# Substitutions in a minibinder against amicyanin

The target is amicyanin from Actinomycetes.

Target sequence: MVAVSILTIAAGCSSEPDIDATVLISNVRFDPQEVSIPVGGTVEWQFNDGGLLHEVHADGVFDSGVNGDSTFRYTFDTPGDVEYHCSIHPYMSGTVHVG

Starting binder sequence: QTKKEKRALVRKYKKMAKLTEKGAKKAVKMPKKKALFRIRLFKMDIKIEYYKVRDKILEDEDEENEEFLEELEEIYEEEMEILEEYEEEIEENQ

Co-folded model of the target and the binder:
């Protein structure tokens, strides 16, 4: 019997893209509320609000889904401003300036 | 929606409820004003998510929806009761 298990440890794929900006979700806020990145840049949101649930949602662009203890990343390929919000907490919003 | 997808919605809600319960247990140890603020936010989170999941399950008419809705409501009621007990504990202390 010859079974060849192809192990995909060949790390030709980066598991962590370069992060151009980090937004902390804590105290019912996006911190910083506004970030600026180059076209092609990646933003990481970190859900760390003591178990409170949040969502990073830009209508028609992205939606992290509801999370409480994870991270969410998005890479912006179009110049311009992208506004986003938390659908659970109506006062929480932020902006990514691309370009 | 499949039966598998509806079950996944209920399981995700249960996971979120347990996360909020864990966070609420930590919040009870905070100063009274901050602890009450956070407990009330946890209650709002659980309530908002309950109705979102309930409405998602109800997007189609299926006799089996009642099974999922009953399980969802049980999770909601149990977690809300726990959060209300924490709220009372905070109000009685300090």
């Amino acid at each position: 019997m010859v079974a060849v298990s192809i192990l995909t440890i060949a790390a030709g794929c980066s598991s962590e893209p370069d992060i151009d900006a980090t937004v902390l979700i804590s105290n019912v806020r996006f911190d910083p509320q506004e970030v600026s990145i180059p076209v092609g840049g990646t933003v990481e949101w970190q859900f760390n609000d003591g178990g409170l649930l949040h969502e990073v949602h830009a209508d028609g662009v992205f939606d992290s889904g509801v999370n409480g203890d994870s991270t969410f990343r998005y890479t912006f390929d179009t110049p311009g401003d992208v506004e986003y919000h938390c659908s659970i907490h109506p006062y929480m919003s932020g902006t990514v300036h691309v370009g | 929606q499949t039966k598998k997808e509806k079950r996944a919605l209920v399981r995700k809600y249960k996971k979120m409820a347990k996360l909020t319960e864990k966070g609420a247990k930590k919040a009870v140890k905070m100063p009274k004003k901050k602890a009450l603020f956070r407990i009330r936010l946890f209650k709002m989170d659980i309530k908002i998510e309950y109705y979102k999941v309930r409405d998602k399950i109800l997007e189609d008419e299926d006799e089996e929806n009642e099974e999922f809705l009953e399980e969802l409501e049980e999770i909601y009621e149990e977690e809300m009761e726990i959060l209300e007990e924490y709220e009372e504990e905070i109000e009685e202390n300090q």

Every structure and binding outcome here comes from computation, not experiment.

## Leu19→Ile + Thr20→Val

Q: What does Leu19→Ile + Thr20→Val do in the binder's helix 1?

A: The mutant is computed to be favorable and becomes the incumbent, the design that subsequent mutants build on and are compared with. Ile19 keeps leucine's contacts with target loop residues Gly51, Gly68 and Asp69. Val20 still meets target Leu53, and replacing threonine's hydroxyl with a methyl plausibly suits that nonpolar neighbor.

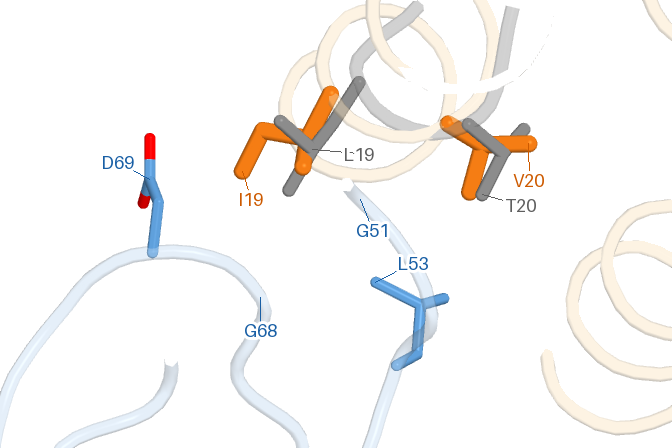
Leu19→Ile + Thr20→Val, with old side chains gray, new ones orange, and target Gly51, Leu53, Gly68 and Asp69 blue. Here and below, any dashes link polar atoms that lie close in one sampled model; only those that persist from model to model count as bonds in the text.

## Ile19→Ala + Phe42→Gln

Q: How does Ile19→Ala + Phe42→Gln, spanning helices 1 and 2, fare?

A: It comes out far behind in the prediction, with no reliable binding pose. Alanine shortens the side chain at 19, while glutamine puts a polar amide where Phe42 lies against target Gly51 and Leu52. Both probably sacrifice nonpolar packing.

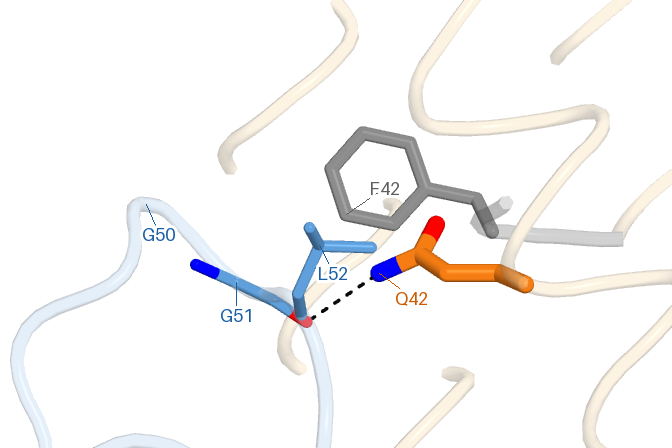
Phe42→Gln beside target Gly50, Gly51 and Leu52.

## Leu41→Arg + Phe42→Val

Q: What follows from Leu41→Arg + Phe42→Val in helix 2?

A: The pair is computed to be strongly unfavorable, and the binder cannot be confidently placed. Both original residues touch target Leu52, which a charged arginine and a short valine may cover poorly.

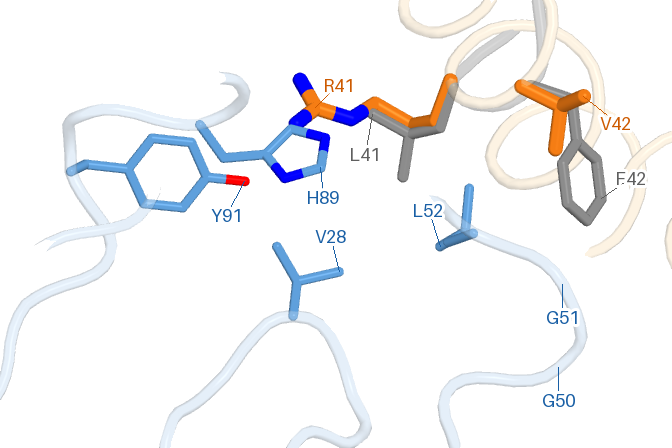
Leu41→Arg + Phe42→Val overlaid on the incumbent's pose, near target Gly51, Leu52 and His89.

## Ile19→Val + Asp45→Ser

Q: What happens when Ile19→Val + Asp45→Ser shortens two side chains?

A: The prediction puts this mutant behind. Val19 keeps isoleucine's partners. Ser45, in helix 2, still touches target Leu53 but loses aspartate's hydrogen bonds to that residue's backbone and to target His89, a plausible cost.

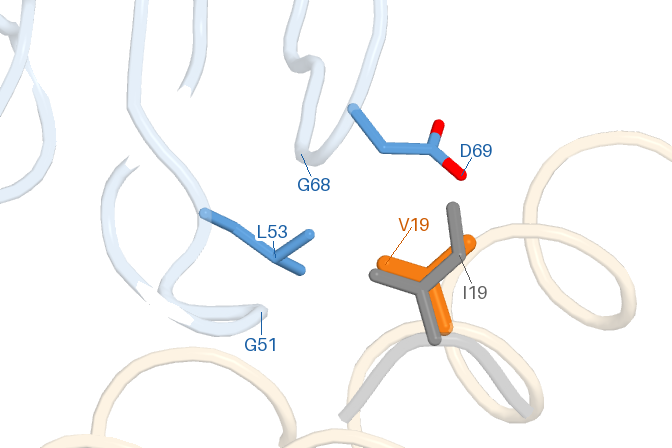
Ile19→Val beside target Gly51, Leu53, Gly68 and Asp69.

## Phe42→Leu + Lys52→Arg

Q: How does Phe42→Leu + Lys52→Arg, in helix 2, compare?

A: It comes out ahead in the prediction, and both substitutions carry forward. Leu42 still rests on target Gly51 and Leu52, and Arg52 preserves the salt bridge to target Glu55. Binder Lys12 and Arg38 gain hydrogen bonds to the target backbone at Val66 and Gly50, respectively, suggesting a better overall fit.

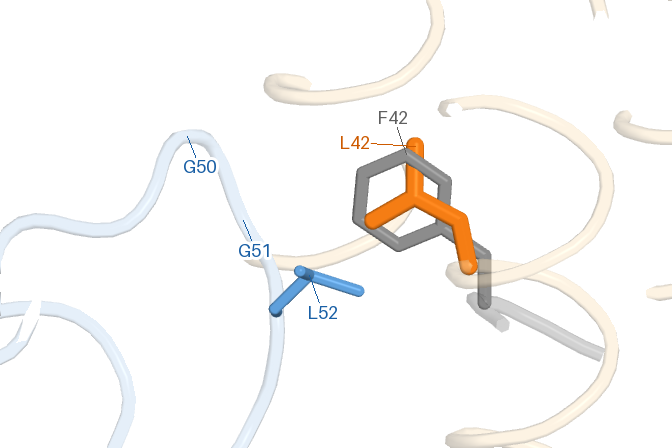
Phe42→Leu beside target Gly50, Gly51 and Leu52.

## Ile19→Ala + Leu42→Gln

Q: What does Ile19→Ala + Leu42→Gln do to this incumbent?

A: The result is computed to be very unfavorable, without a dependable pose. As before, alanine and glutamine probably cannot replace the nonpolar packing around target Gly51 and Leu52.

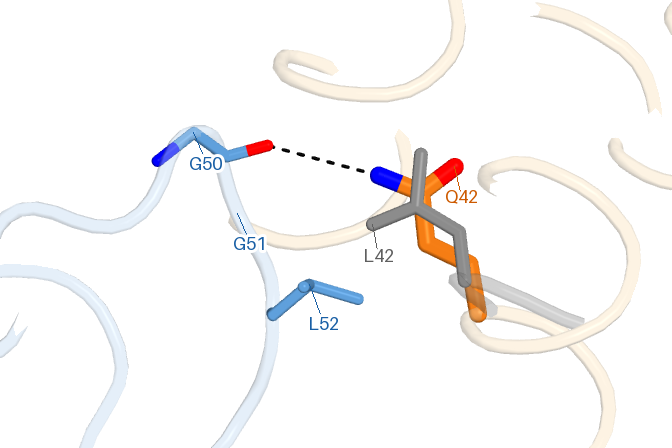
Leu42→Gln beside target Gly50, Gly51 and Leu52.

## Glu49→Leu + Glu79→Thr

Q: What comes of removing two negative charges with Glu49→Leu + Glu79→Thr?

A: Computed to be favorable, this mutant becomes the incumbent. In helix 2, Leu49 takes over glutamate's contact with target Val66, plausibly a better hydrophobic match. Position 79, in helix 3, has no lasting target contact either way, though its contribution is not tested separately. Binder Arg38 loses its hydrogen bond to target Gly50.

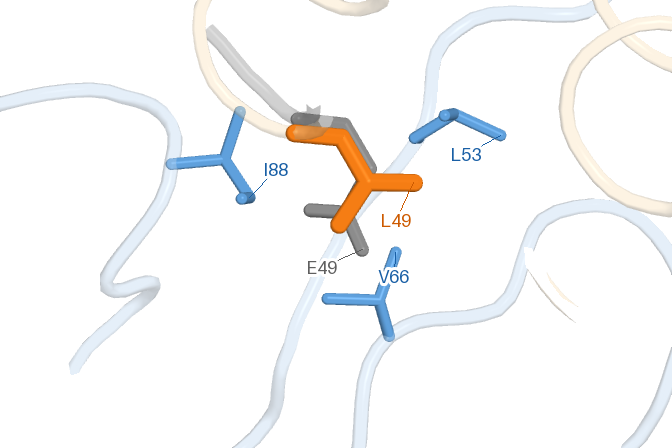
Glu49→Leu beside target Leu53, Val66 and Ile88.

## Glu64→Asp + Glu91→Lys

Q: How does Glu64→Asp + Glu91→Lys, in helix 3, fare?

A: It comes out about level in the prediction, so the incumbent stays. Neither position steadily touches the target before or after.

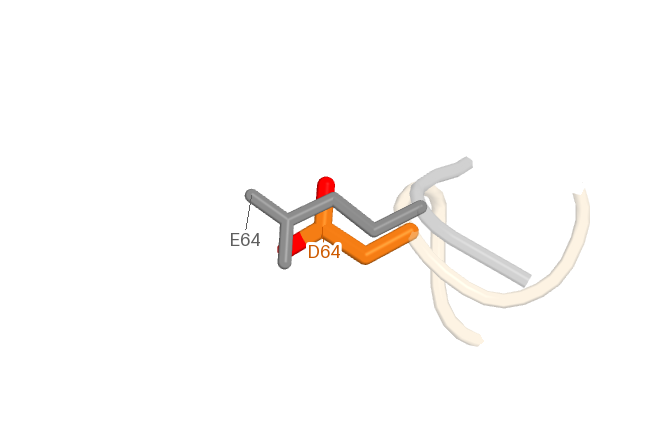
Glu64→Asp, with no target residue close enough to draw.

## Val20→Gln + Leu42→Ile

Q: What is the effect of Val20→Gln + Leu42→Ile?

A: The mutant falls far behind in the prediction. Both positions keep their partners, but binder Ile19 trades target Gly51 and Gly68 for Leu53, binder Met16 loses target Asn67, and binder Leu49 gains target Ile88. A polar amide against Leu53, or isoleucine's branching near the backbone, may shift the helices.

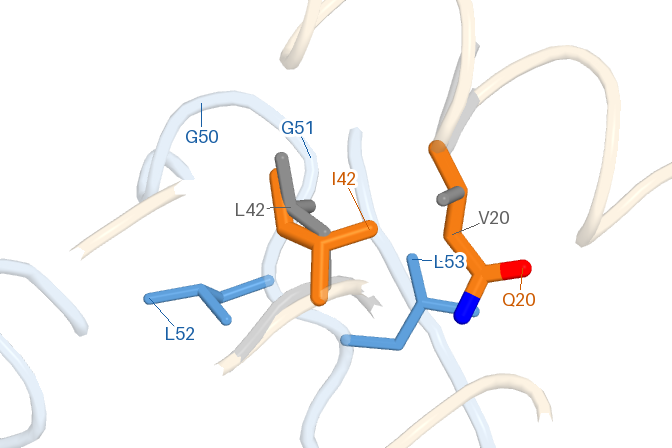
Val20→Gln + Leu42→Ile beside target Gly50, Gly51, Leu52 and Leu53.

## Glu64→Asp + Phe68→Leu

Q: Where does Glu64→Asp + Phe68→Leu, in helix 3, land?

A: It is computed to be roughly neutral and is not kept. Old and new side chains alike lack persistent target contacts.

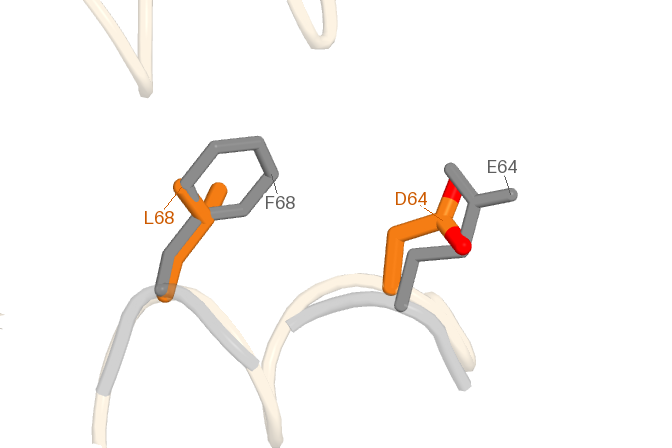
Glu64→Asp + Phe68→Leu, with no target residue within drawing range.

## Ile19→Lys + Leu41→Thr

Q: What does Ile19→Lys + Leu41→Thr bring?

A: It is computed to be strongly unfavorable. Lys19 forms a salt bridge with target Asp69 but leaves Gly51 and Gly68. Thr41 still touches target Leu52, while binder Lys12 loses its hydrogen bond to target Val66. The new charge pair apparently cannot offset the reduced packing.

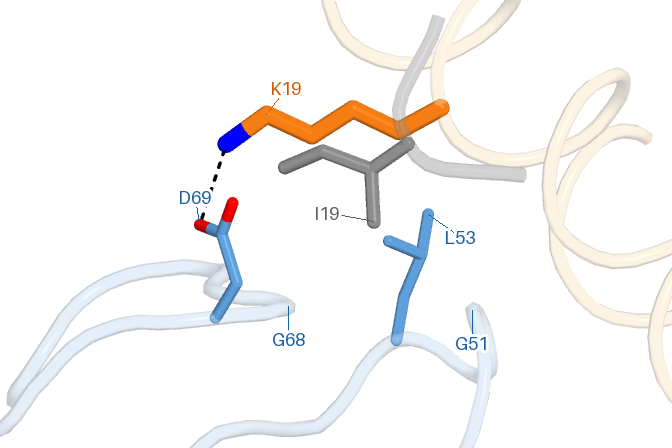
Ile19→Lys beside target Gly51, Leu53, Gly68 and Asp69.

## Lys12→Ile + Ile19→Met

Q: How does Lys12→Ile + Ile19→Met, in helix 1, compare?

A: In the prediction it comes out far behind. Ile12 lacks lysine's hydrogen bond to the target's Val66 backbone, Met19 loses target Gly51, and binder Met16 loses target Val66 and Asn67. Helix 1 seems to loosen its hold.

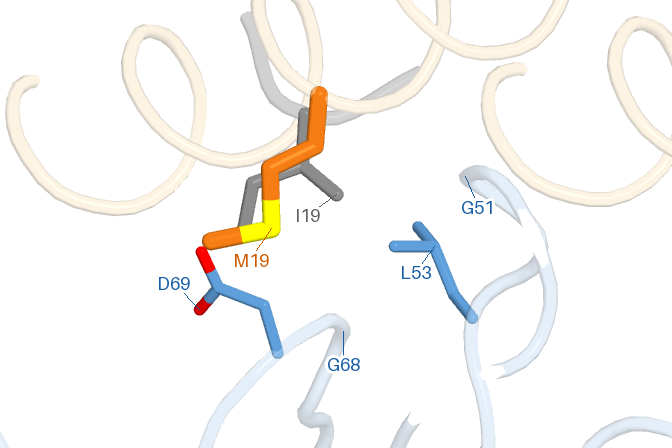
Ile19→Met beside target Gly51, Leu53, Gly68 and Asp69.

## Leu42→Val + Asp45→Leu

Q: What happens with Leu42→Val + Asp45→Leu?

A: This pair is computed to be highly unfavorable, leaving the pose uncertain. Leucine's side chain cannot make Asp45's hydrogen bonds to target Leu53 and His89, and valine may be too short for target Gly51 and Leu52.

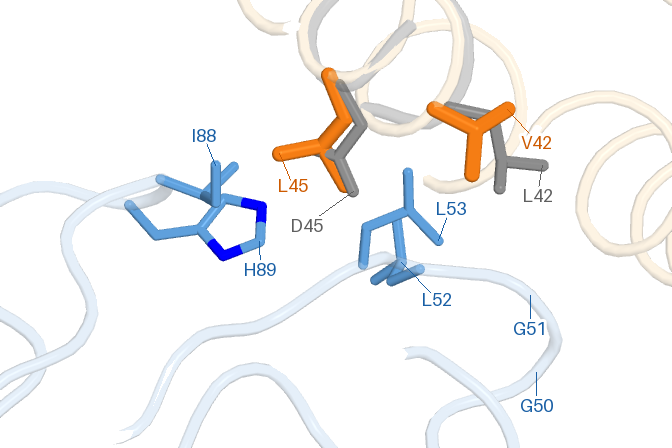
Leu42→Val + Asp45→Leu overlaid on the incumbent's pose, near target Gly51, Leu52, Leu53 and His89.

## Ile19→Trp + Val20→Leu

Q: What follows when Ile19→Trp + Val20→Leu enlarges two side chains?

A: The prediction places the mutant far behind. Trp19 adds a hydrogen bond to the target's Gly51 backbone and joins Leu20 on target Leu53. Binder Lys26 and Arg38 also gain contacts, but binder Lys12, Met16 and Leu42 lose their links to target Val66, Asn67 and Gly51, respectively. Extra bulk may buy new contacts at the expense of overall fit.

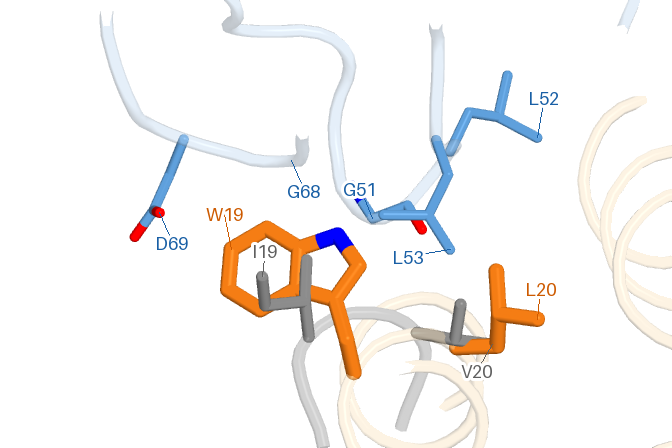
Ile19→Trp + Val20→Leu beside target Gly51, Leu53, Gly68 and Asp69.

## Ile19→Gln + Gly23→Ile

Q: How does Ile19→Gln + Gly23→Ile, in helix 1, fare?

A: It is computed to be very unfavorable, and no trustworthy pose emerges. Gly23 only grazes target Gly50 and Gly51, so isoleucine may find no room there, while glutamine makes a packing position polar.

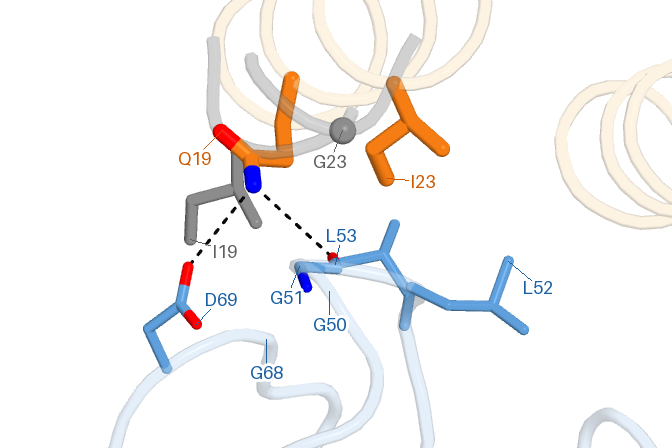
Ile19→Gln + Gly23→Ile beside target Gly50, Gly51, Gly68 and Asp69.

## Ile19→Tyr + Asp45→Gln

Q: What is the effect of Ile19→Tyr + Asp45→Gln?

A: The mutant comes out far behind in the prediction. Tyr19 adds contact with target Leu53 and hydrogen bonds to Asp69 and the Gly51 backbone. Gln45 keeps the bond to the target's Leu53 backbone and reaches Leu52, but loses His89. Binder Lys12 loses its bond to target Val66, and binder Met16 leaves target Asn67. These losses may outweigh the gains.

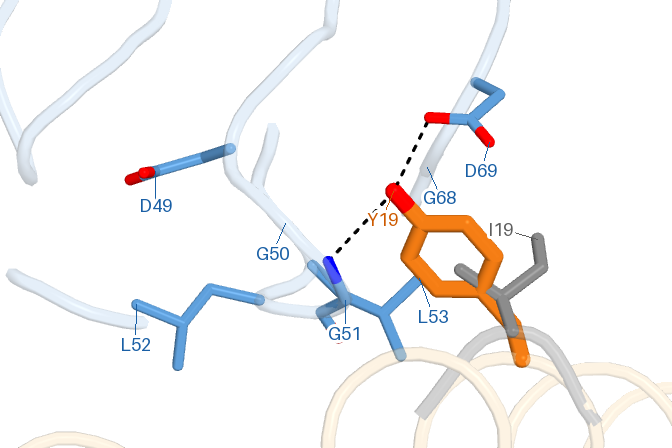
Ile19→Tyr beside target Gly51, Leu53, Gly68 and Asp69.

## Ile19→Lys + Arg38→Ala

Q: Where does Ile19→Lys + Arg38→Ala land?

A: Far behind in the prediction, with no reliable placement. Alanine removes the helix 2 side chain that touches target Leu52 and holds target Asp49 by a salt bridge and a backbone hydrogen bond. Lys19 may again weaken packing.

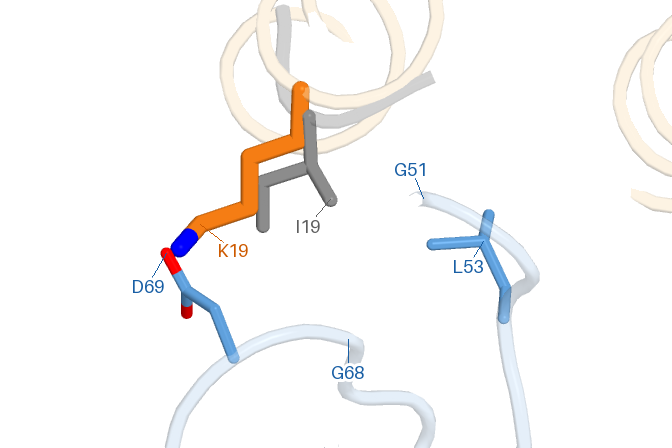
Ile19→Lys overlaid on the incumbent's pose, near target Gly51, Leu53, Gly68 and Asp69.

## Leu41→Phe + Asp45→Lys

Q: What does Leu41→Phe + Asp45→Lys do?

A: It is computed to be strongly unfavorable, and its pose is unresolved. Phenylalanine may crowd target Leu52, and a long, positive lysine is unlikely to reproduce aspartate's hydrogen bonds to target Leu53 and His89.

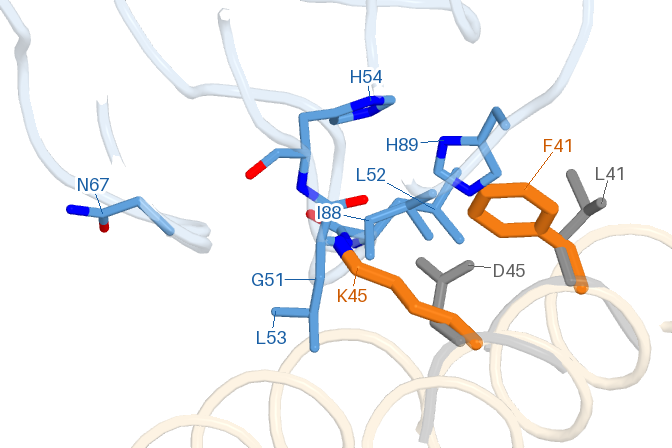
Leu41→Phe + Asp45→Lys overlaid on the incumbent's pose, near target Leu52, Leu53 and His89.

## The final design and what the target wants

The best design carries Leu19→Ile + Thr20→Val + Phe42→Leu + Glu49→Leu + Lys52→Arg + Glu79→Thr. It comes out far ahead of the start in the prediction, with a confidently modelled interface.

Final sequence: QTKKEKRALVRKYKKMAKIVEKGAKKAVKMPKKKALFRIRLLKMDIKILYYRVRDKILEDEDEENEEFLEELEEIYEETMEILEEYEEEIEENQ

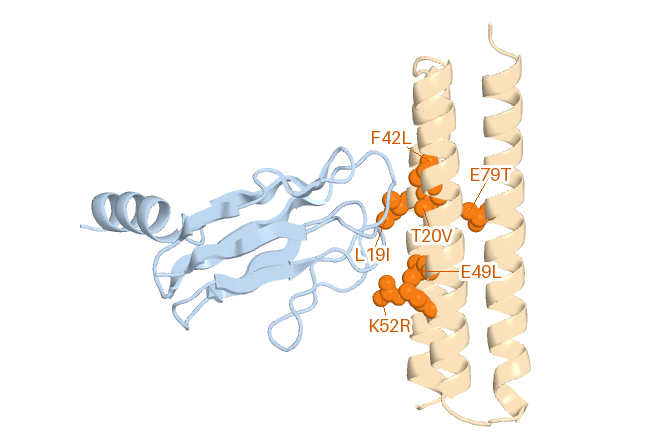
The final complex, with the target pale blue, the binder pale orange and side chains that differ from the start as orange spheres.

The predictions favor two helices laying moderately sized nonpolar side chains across the target's loops. Because substitutions come in pairs, preferences at single positions are inferences.

On helix 1, the favored arrangement has Ile19 against target Gly51, Gly68 and Asp69, Val20 against target Leu53, and Met16 across target Leu53, Val66 and Asn67. On helix 2, Leu41 and Leu42 cover target Leu52, Ile48 meets target Ile88, and Leu49 meets target Val66.

Polar binder residues complete the fit: Asp45 bonds to target His89 and the Leu53 backbone, Lys12 reaches the target's Val66 backbone, and Arg38 and Arg52 pair with target Asp49 and Glu55, respectively.

The predictions argue against small, polar, long or aromatic residues at binder position 19, against glutamine, valine or isoleucine at 42, against added bulk at 20 and 23, and against replacing Lys12, Arg38, Leu41 or Asp45. They favor preserving this snug packing over adding a hydrogen bond or salt bridge that disturbs it.